Target, holo-[acyl-carrier-protein] synthase from Leuconostoc citreum: MIIGIGNDTEAISRVGQIVARQTKFMDSILTPAEREQALERKGKHFHEFVAGRFSAKEAFSKATGYGIGEKVHWHDIEILNEPNGRPIMQVKNFRYKTYVAITHSGDFVNTVVIIERLTILERLSLKFFPKRGVL

Starting antibody Fv, with VH and VL each numbered sequentially: VH: EVQLQQSGPELVKPGASVKVSCKASGYTLTKSQYYWVKQSHGKSLEWIGYINTAVDAFSYNQKFKGKATLTVDKSSSTAFMHLNSLTSEDSAVYYCARDVVGKPESKEYWGQGTSVTVSS VL: DIVLTQSPASLAVSLGQRATISCKASQSVSLFGIHFLNWYQQKPGQPPKLLIYAASSRASAIPARFSGSGSGTDFTLNIHPVQEEDAATYYCQQDVSEVGTFGGGTKLEIK

Modelled complex:
């Protein structure tokens, strides 16, 4: 059962420049693992990556209806690329399933986050058959 | 300890150019963010621009586009600011500052400043 | 450009008392719930020194007597208790816009 949906749009170059100019800002928003992935990128690819992560965390906030820093903090939300490039959102101490999509067009990133309640069967499946990549 | 050493004072005529250097000593640091600040005598500070060598990003204050050009020589750990077409309004002390990218506990370091005097 | 207006322009405070410096921005300096407002200390003949970033976070090795507060457009630096070495000029600086800007400065003297 879907219990929340949120979206967000951010200017890639503006967000990327703020993050590149202010190293302590990046540290306050991105987790260590997210920072590692961000720093593997250069130029516009860095801007796209960090804007996407900020936008996705805002989209999550909108999907819950709470501002970040109320119930969930910036570092509690982690979005990492799998080897195939697919972004996966994980939220610390969060009892619901999350889905994220990140799209770029021109100088803008658009993100969508969906929050879904786990069914009893899904809880049992995760206990005995740990989650794998979606095909 | 890492220190930033800036080049010495410049006394130049209007229309000339200067190149101010800012060398990081101690360790060779390639993942750095450098930025530059102008301070006219007895006045506040103006941000000029930055260059982040870790992610190859840079930007300029619009006021300084065409006036200032920022570069970094990674092999010598030296940042440069080139000022062209100098006027008396460019007379100021210029500071470079450096922060290490990806190390949140690191300290922001500043150079000692370079005085540029433009006289007719 | 975002204009930062500091008040007062100068301040004389007795040793051990509280110094309060105000910085008002012409528009919000907040983005993503972060206040991009920094405080710098500058002594004559020296470069600026970062004291406070993100409105209220102390920079590395900065004593607890320095504290920052505020949100949106109105920010405050407090120094309590004031010590002799705190005599300096203090600048606020915003870093949210494409062009970072500084306040006009506040000179603190120990009387």
């Amino acid at each position: 059962m879907i219990i929340g949906i949120g979206n967000d749009t951010e200017a890639i170059s503006r967000v990327g420049q703020i993050v590149a100019r202010q190293t302590k800002f990046m540290d306050s928003i991105l987790t260590p693992a997210e920072r590692e992935q961000a720093l593997e990128r250069k130029g516009k690819h860095f801007h796209e990556f960090v804007a996407g992560r900020f936008s996705a965390k805002e989209a999550f906030s909108k999907a819950t209806g709470y501002g970040i820093g109320e119930k969930v903090h910036w570092h509690d939300i982690e979005i990492l690329n799998e080897p195939n490039g697919r972004p996966i959102m994980q939220v610390k101490n969060f009892r619901y399933k999350t889905y994220v999509a990140i799209t770029h067009s021109g100088d803008f990133v658009n993100t969508v986050v969906i929050i879904e309640r786990l069914t009893i069967l899904e809880r049992l499946s995760l206990k005995f058959f740990p989650k794998r990549g979606v095909l | 300890e890492v220190q930033l050493q800036q080049s010495g004072p410049e006394l130049v005529k209007p229309g000339a150019s200067v190149k101010v250097s800012c060398k990081a000593s101690g360790y060779t640091l390639t993942k750095s963010q450098y930025y530059w600040v102008k301070q006219s005598h007895g006045k506040s500070l103006e941000w000029i621009g930055y260059i982040n060598t870790a992610v190859d990003a840079f930007s300029y204050n619009q006021k300084f586009k065409g006036k200032a050009t920022l570069t970094v020589d990674k092999s010598s750990s030296t940042a440069f600011m080139h000022l062209n077409s100098l006027t008396s309004e460019d007379s100021a002390v210029y500071y470079c500052a450096r922060d290490v990218v990806g190390k949140p506990e690191s300290k922001e370091y500043w150079g000692q400043g370079t005085s540029v005097t433009v006289s007719s | 450009d975002i204009v930062l207006t500091q008040s007062p322009a100068s301040l004389a405070v007795s040793l051990g008392q509280r110094a309060t410096i105000s910085c008002k921005a012409s528009q919000s300096v907040s983005l993503f719930g972060i206040h991009f407002l920094n405080w710098y200390q500058q002594k004559p003949g020296q470069p600026p020194k970062l004291l406070i970033y993100a409105a209220s976070s102390r920079a590395s090795a900065i004593p607890a007597r320095f504290s920052g507060s505020g949100s949106g457009t109105d920010f405050t630096l407090n120094i309590h208790p004031v010590q002799e070495e705190d005599a300096a000029t203090y600048y606020c600086q915003q870093d949210v816009s494409e062009v970072g800007t500084f306040g006009g400065g506040t000179k603190l003297e120990i009387k």

All structures and binding effects here come from computation, not experiment.

## Mutant 1

Problem: VL Leu31 (CDR-L1) grazes target Arg14 and Ile18, and VL Glu98 (CDR-L3) grazes target Arg21. What does VL L31A/E98Q do?

Solution: Predicted affinity falls sharply, and no reliable binding mode emerges. The swaps remove hydrophobic surface and a charge near an arginine, but such faint contacts hardly explain the loss.

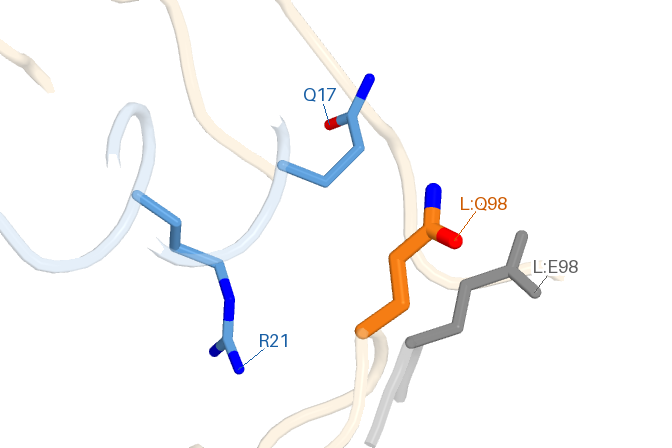
VL E98Q near target Gln17 and Arg21, with the old side chain gray, the new one orange and target residues blue. Throughout, dashed lines are the polar contacts of just the one model drawn; the description keeps to bonds found in a majority of the models.

## Mutant 2

Problem: VH Tyr50 (CDR-H2) hydrogen-bonds to target Gln17 and lies against Ala20 and Arg21. VH Ser106 (CDR-H3) bonds through its backbone to target Lys24, and VL Phe32 (CDR-L1) sits among target Glu10, Phe25, Phe54, Glu58 and Trp74. How does VH Y50D/S106Y with VL F32W fare?

Solution: It ranks far worse, with no dependable pose. Aspartate gives up tyrosine's broad face, and either enlarged side chain might crowd the interface.

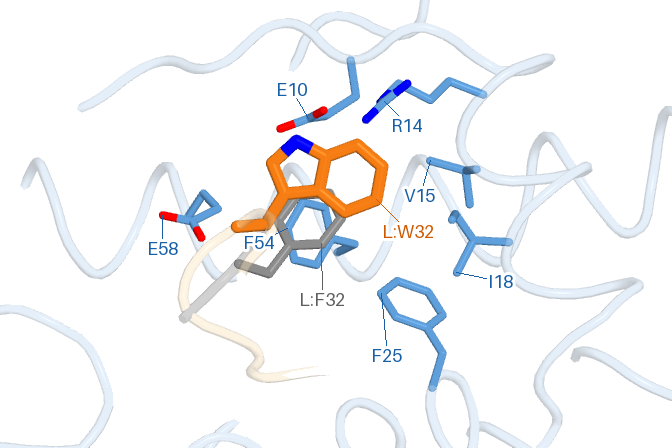
VL F32W amid target Glu10, Arg14, Phe25, Phe54 and Glu58.

## Mutant 3

Problem: VH Gln33 (CDR-H1) hydrogen-bonds to the backbone of target Arg21, while VL Gly33 (CDR-L1) has no lasting contact. What follows from VH Q33L with VL G33S?

Solution: Predicted affinity rises greatly, and this becomes the parent sequence. VH Leu33 nestles against target Arg21, Gln22 and Thr23, while VL Ser33 still makes no regular contact. Nonpolar packing may suit this spot better than a hydrogen bond, though the serine could also help by shaping its loop.

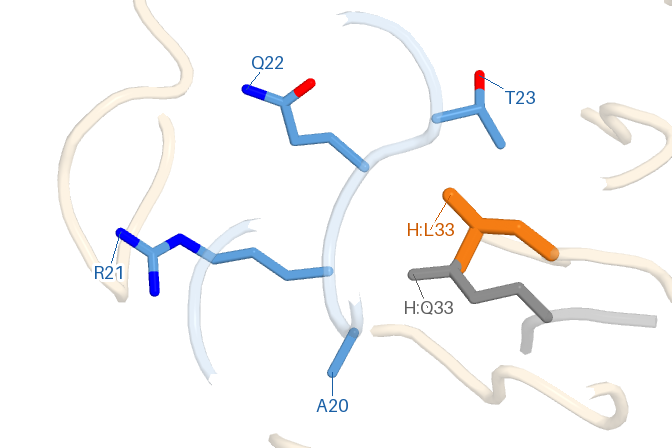
VH Q33L beside target Arg21, Gln22 and Thr23.

## Mutant 4

Problem: In CDR-L3, VL Asp95 touches target Gln22 and forms a salt bridge with Lys24, while VL Glu98 skims target Arg21. Does VL D95S/E98G change anything?

Solution: Predicted binding is essentially unchanged, so the parent sequence stays. VL Ser95 hydrogen-bonds to target Gln22, and both new residues make backbone bonds to Arg21. These may offset the lost salt bridge.

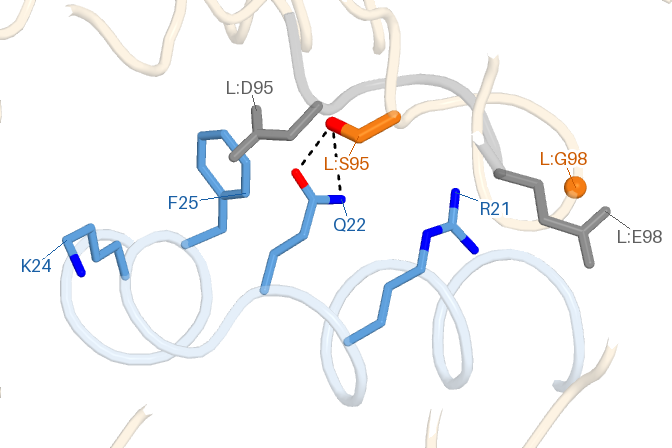
VL D95S/E98G with target Arg21, Gln22 and Lys24.

## Mutant 5

Problem: VH Phe58 (CDR-H2) has no persistent contact, and VL Ser97 (CDR-L3) bonds through its backbone to target Arg21. What is the effect of VH F58L with VL S97Q?

Solution: The predicted effect is neutral, and neither swap is kept. VH Leu58 is no more engaged, and VL Gln97 retains a bond that needs no particular side chain. A new salt bridge between VH Lys107 and target Asp27 brings no evident net gain.

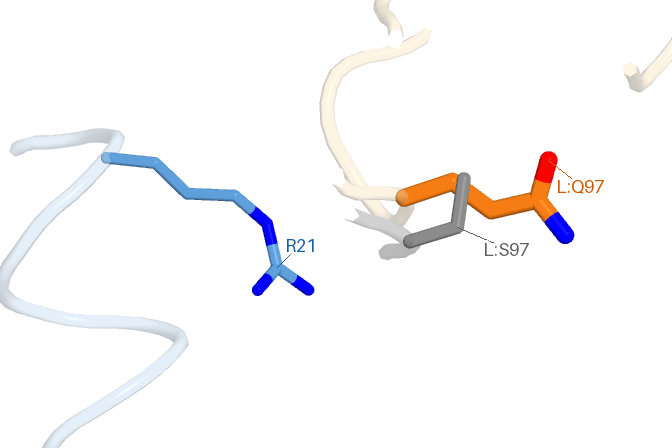
VL S97Q next to target Arg21.

## Mutant 6

Problem: VH Ala54 (CDR-H2) only brushes target Leu39. VL Phe32 contacts target Glu10, Arg14, Val15, Phe25 and Phe54. How does VH A54F with VL F32L compare?

Solution: The pair is predicted to stabilize the complex and is carried forward. VH Phe54 reaches target Leu39 and Phe46, while VL Leu32 fits against target Arg14, Ile18, Phe25 and Phe54. Covering more hydrophobic surface is a plausible reason, but the two contributions cannot be separated.

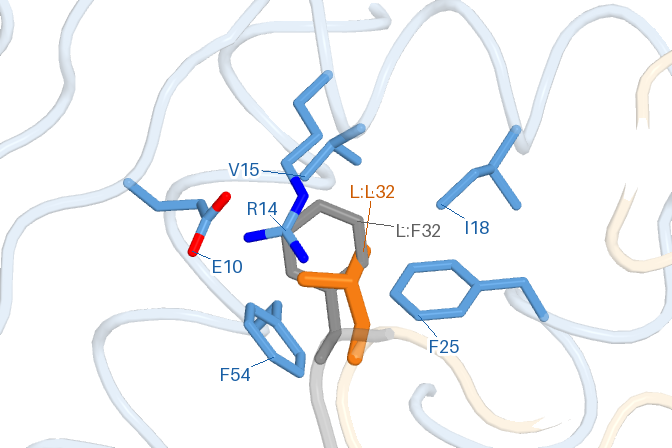
VL F32L among target Arg14, Ile18, Phe25 and Phe54.

## Mutant 7

Problem: VH Lys103 (CDR-H3) forms a salt bridge with target Glu36, and VL Leu32 occupies the site just described. What happens with VH K103N and VL L32A?

Solution: The mutant ranks about level and is set aside. VH Asn103 merely grazes target Asp27, and VL Ala32 keeps only target Phe54. Neither original side chain seems essential, although a new hydrogen bond from VL Ser33 to target Trp74 may compensate.

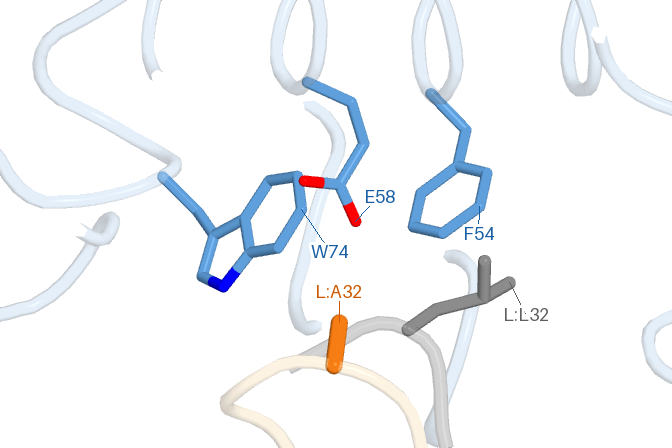
VL L32A near target Phe54, Glu58 and Trp74, with the old binder overlaid on the new pose.

## Mutant 8

Problem: In CDR-H2, VH Asn52 hydrogen-bonds to the backbone of target Ala20, which VH Ala57 lightly touches. What does VH N52K/A57Y do?

Solution: Predicted binding is drastically reduced, and the Fv finds no convincing placement. Both replacements are larger and may not fit so close to the target helix.

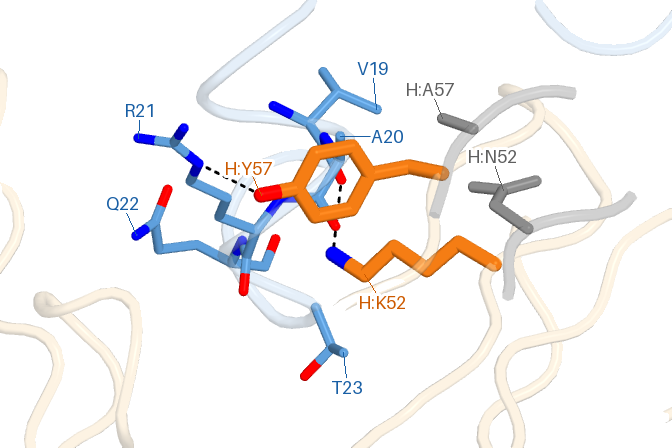
VH N52K/A57Y by target Val19, Ala20 and Arg21.

## Mutant 9

Problem: VH Leu33 rests on target Arg21 and Gln22. In CDR-L1, VL Leu32 contacts target Arg14, Ile18, Phe25 and Phe54, and VL Phe36 covers target Ile18, Gln22 and Phe25. How does VH L33M with VL L32A/F36H rank?

Solution: It ranks far worse, and the Fv docks differently. VH Met33 meets target Lys24, VL Ala32 target Phe46, and VL His36 target Thr23. Since L32A was tolerated in mutant 7, suspicion falls on the other swaps or the combination; histidine may be too polar for the Ile18 and Phe25 patch.

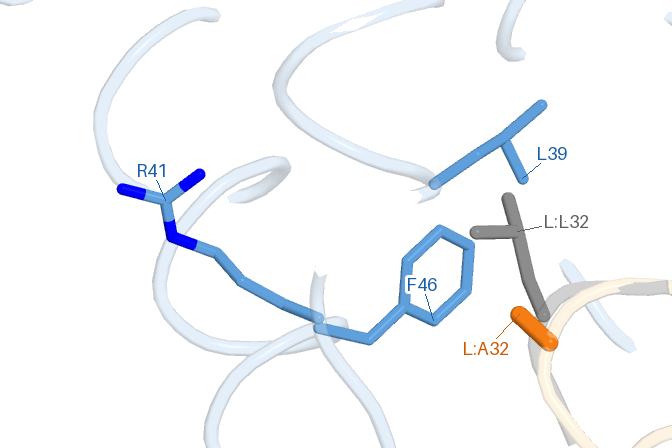
VL L32A with target Leu39, Arg41 and Phe46, the old binder superimposed on the new pose.

## Mutant 10

Problem: In CDR-H3, VH Val101 touches target Leu39, and VH Glu105 skims target Asp27 and Arg35. VL Ser97 has its backbone bond to target Arg21. What comes of VH V101Y/E105P with VL S97Q?

Solution: The predicted effect is positive, and all three swaps join the parent sequence. VH Tyr101 lies against target Thr23, Met26, Leu39 and Phe46 and hydrogen-bonds to the Val19 backbone. VH Pro105 has no stable contact, and VL Gln97 keeps the backbone bond. The tyrosine, pairing a large ring with a hydroxyl, is the likeliest contributor, though it is not tested alone.

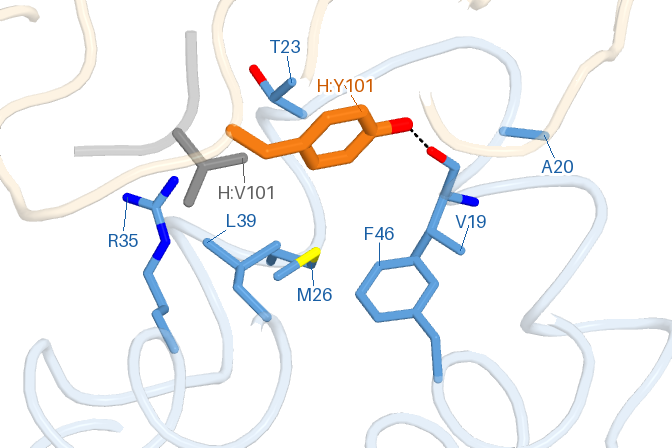
VH V101Y with target Val19, Thr23, Met26, Leu39 and Phe46.

## Mutant 11

Problem: VH Asn52 bonds to the target Ala20 backbone, VH Glu108 (CDR-H3) pairs with target Lys24, and VL Asp95 hydrogen-bonds to target Gln22. What about VH N52L/E108D with VL D95H?

Solution: These swaps are predicted to destabilize the complex severely, leaving no trustworthy pose. Leucine's side chain cannot hydrogen-bond, aspartate may fall short of the lysine, and histidine may crowd a site that accepted serine.

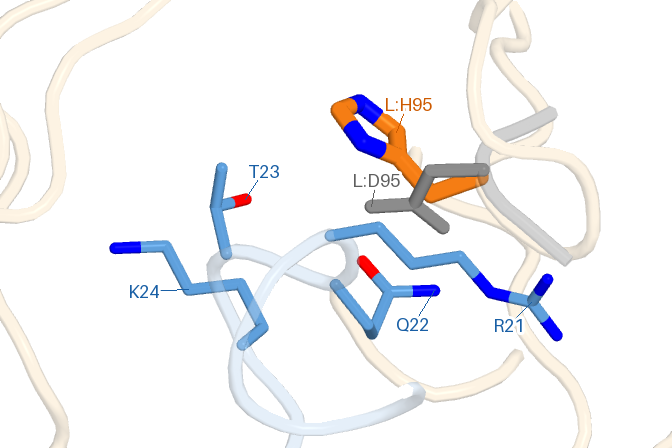
VL D95H near target Arg21, Gln22 and Lys24.

## Mutant 12

Problem: In CDR-H3, VH Asp99 touches target Thr23 and forms a salt bridge with Lys24. VH Gly102 grazes target Arg35 and Leu39, and VH Pro104 leans on target Pro32 and Arg35. Does VH D99G/G102T/P104D matter?

Solution: Predicted affinity holds steady, and the parent sequence remains. All three new residues make only glancing contact. The salt bridge may be dispensable because VH Glu108 also pairs with target Lys24.

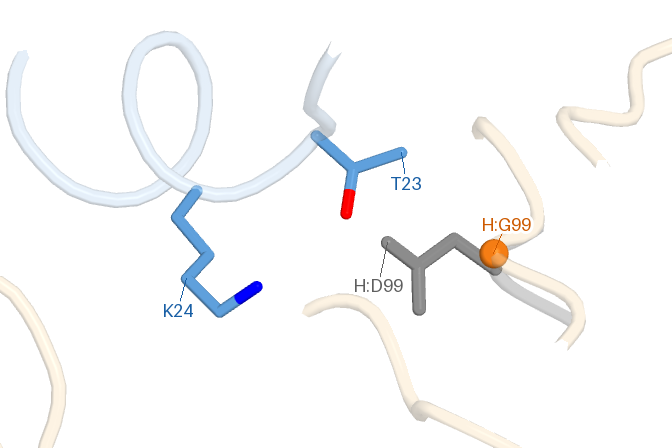
VH D99G beside target Thr23 and Lys24.

## Mutant 13

Problem: VH Asp99 and Gly102 start with those same contacts. What does VH D99G/G102T do with VH Pro104 left in place?

Solution: Again predicted binding is unchanged, and nothing is kept. VH Gly99 brushes target Thr23, and VH Thr102 now rests on target Leu39. Comparison with mutant 12 suggests that P104D itself matters little.

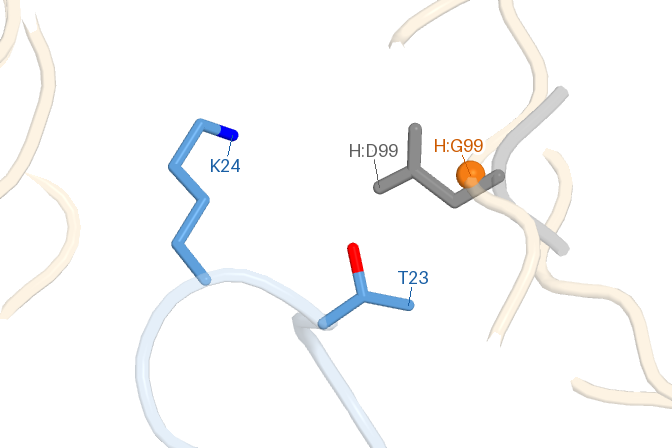
VH D99G with target Thr23 and Lys24.

## Mutant 14

Problem: VH Leu33 contacts target Arg21 and Gln22, VH Tyr50 contacts target Ala20 and Arg21, and VL Ile34 (CDR-L1) sits against target Phe25, Ile29 and Trp74. How does VH L33S/Y50I with VL I34S fare?

Solution: Predicted affinity falls steeply. VH Ser33 only skims target Thr23, VH Ile50 retains just target Arg21, and VL Ser34 just target Phe25. Shrinking all three side chains probably removes too much nonpolar packing.

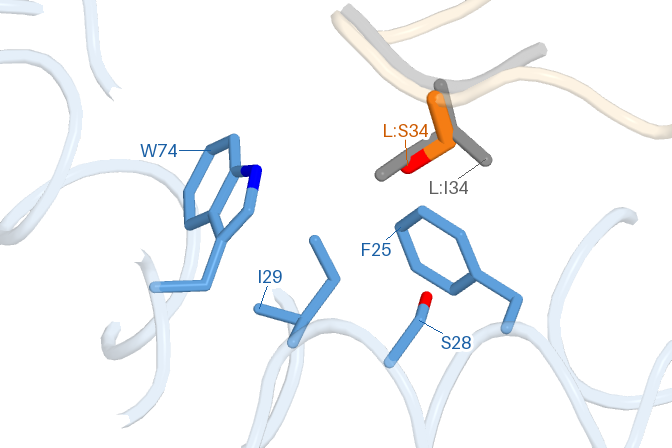
VL I34S near target Phe25, Ile29 and Trp74.

## Mutant 15

Problem: VH Asn52 bonds to the target Ala20 backbone, VH Ser106 brushes target Asp27, and framework VL Tyr53 lies along target Lys24 and Asp27. What follows from VH N52R/S106T with VL Y53T?

Solution: The predicted effect is strongly negative, with no credible docking. Arginine may be too long here, and threonine cannot match the tyrosine's reach. Lysine, leucine and arginine at VH 52 all appear in much poorer mutants, which suggests a need for asparagine, though other swaps always accompany them.

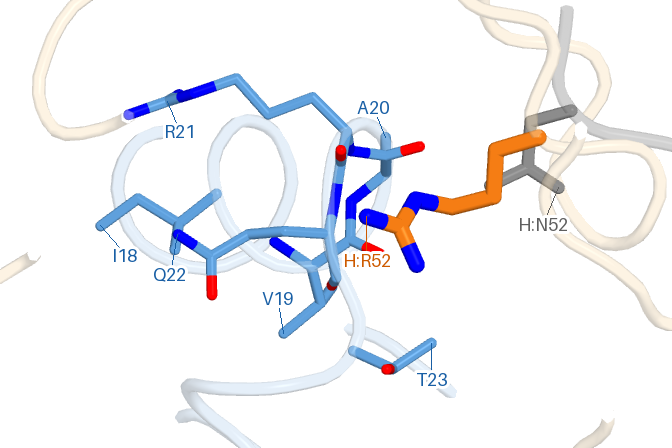
VH N52R near target Val19, Ala20 and Arg21, with the mutant overlaid on the earlier pose.

## Mutant 16

Problem: VH Lys31 (CDR-H1) hydrogen-bonds to the target Leu39 backbone, VH Gly102 grazes target Arg35 and Leu39, and VH Pro104 touches target Pro32 and Arg35. What does VH K31Y/G102K/P104W do?

Solution: It ranks about the same and is not adopted. VH Lys102 has no consistent contact, and VH Trp104 adds target His75 to the proline's partners. VH Tyr31 bonds to the target Val19 backbone and contacts Thr23, Met26, Leu39 and Phe46, while VH Tyr101 loses Val19 and Phe46. One tyrosine apparently just displaces the other.

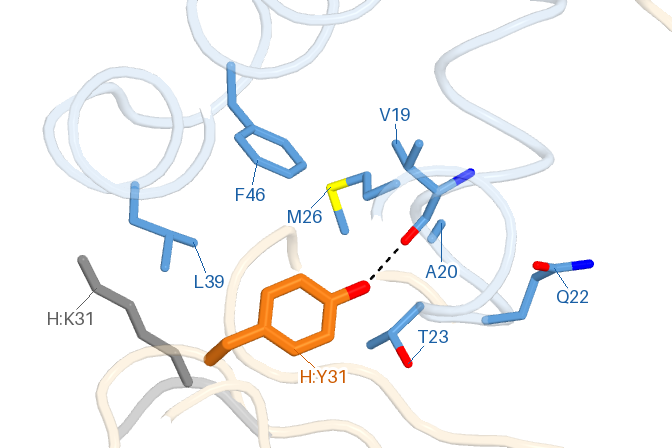
VH K31Y with target Val19, Thr23, Met26, Leu39 and Phe46.

## What the predictions favor

The best design is mutant 10, which ranks far better than the start and has a confidently modelled interface. It carries VH Q33L/A54F/V101Y/E105P and VL F32L/G33S/S97Q.

Final sequence: VH: EVQLQQSGPELVKPGASVKVSCKASGYTLTKSLYYWVKQSHGKSLEWIGYINTFVDAFSYNQKFKGKATLTVDKSSSTAFMHLNSLTSEDSAVYYCARDVYGKPPSKEYWGQGTSVTVSS VL: DIVLTQSPASLAVSLGQRATISCKASQSVSLLSIHFLNWYQQKPGQPPKLLIYAASSRASAIPARFSGSGSGTDFTLNIHPVQEEDAATYYCQQDVQEVGTFGGGTKLEIK

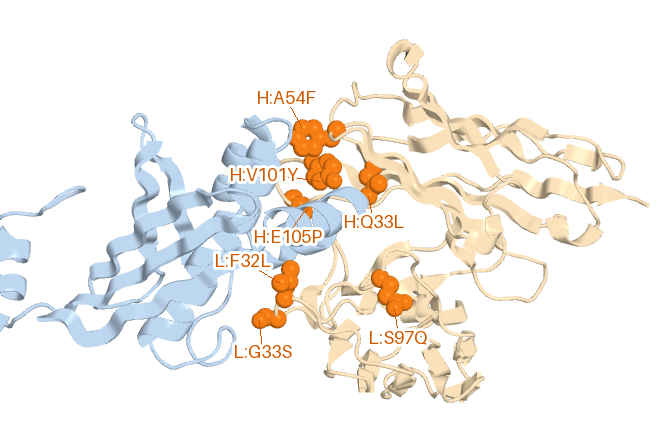
The final complex, with the target pale blue, the binder pale orange and side chains that differ from the start as orange spheres.

The predictions favor covering two hydrophobic patches. Target Met26, Leu39 and Phe46 suit aromatic rings at VH 54 and 101, with the tyrosine hydroxyl reaching the Val19 backbone; another tyrosine at VH 31 appears redundant. Target Ile18, Phe25, Ile29 and Trp74 suit nonpolar side chains on CDR-L1, notably VL Ile34 and Phe36, while VL 32 tolerates a smaller one.

Between the patches, target Ala20 to Gln22 favors VH Leu33 and Tyr50 for packing, compact VH Asn52 for a backbone hydrogen bond, and a small polar residue at VL 95. Individual salt bridges to target Lys24 and Glu36 seem expendable, and VH 102 and 104 accept varied side chains. Judging from combined swaps, the changes to avoid are adding bulk near target Ala20, replacing VH Asn52, and making the main packing residues smaller or more polar.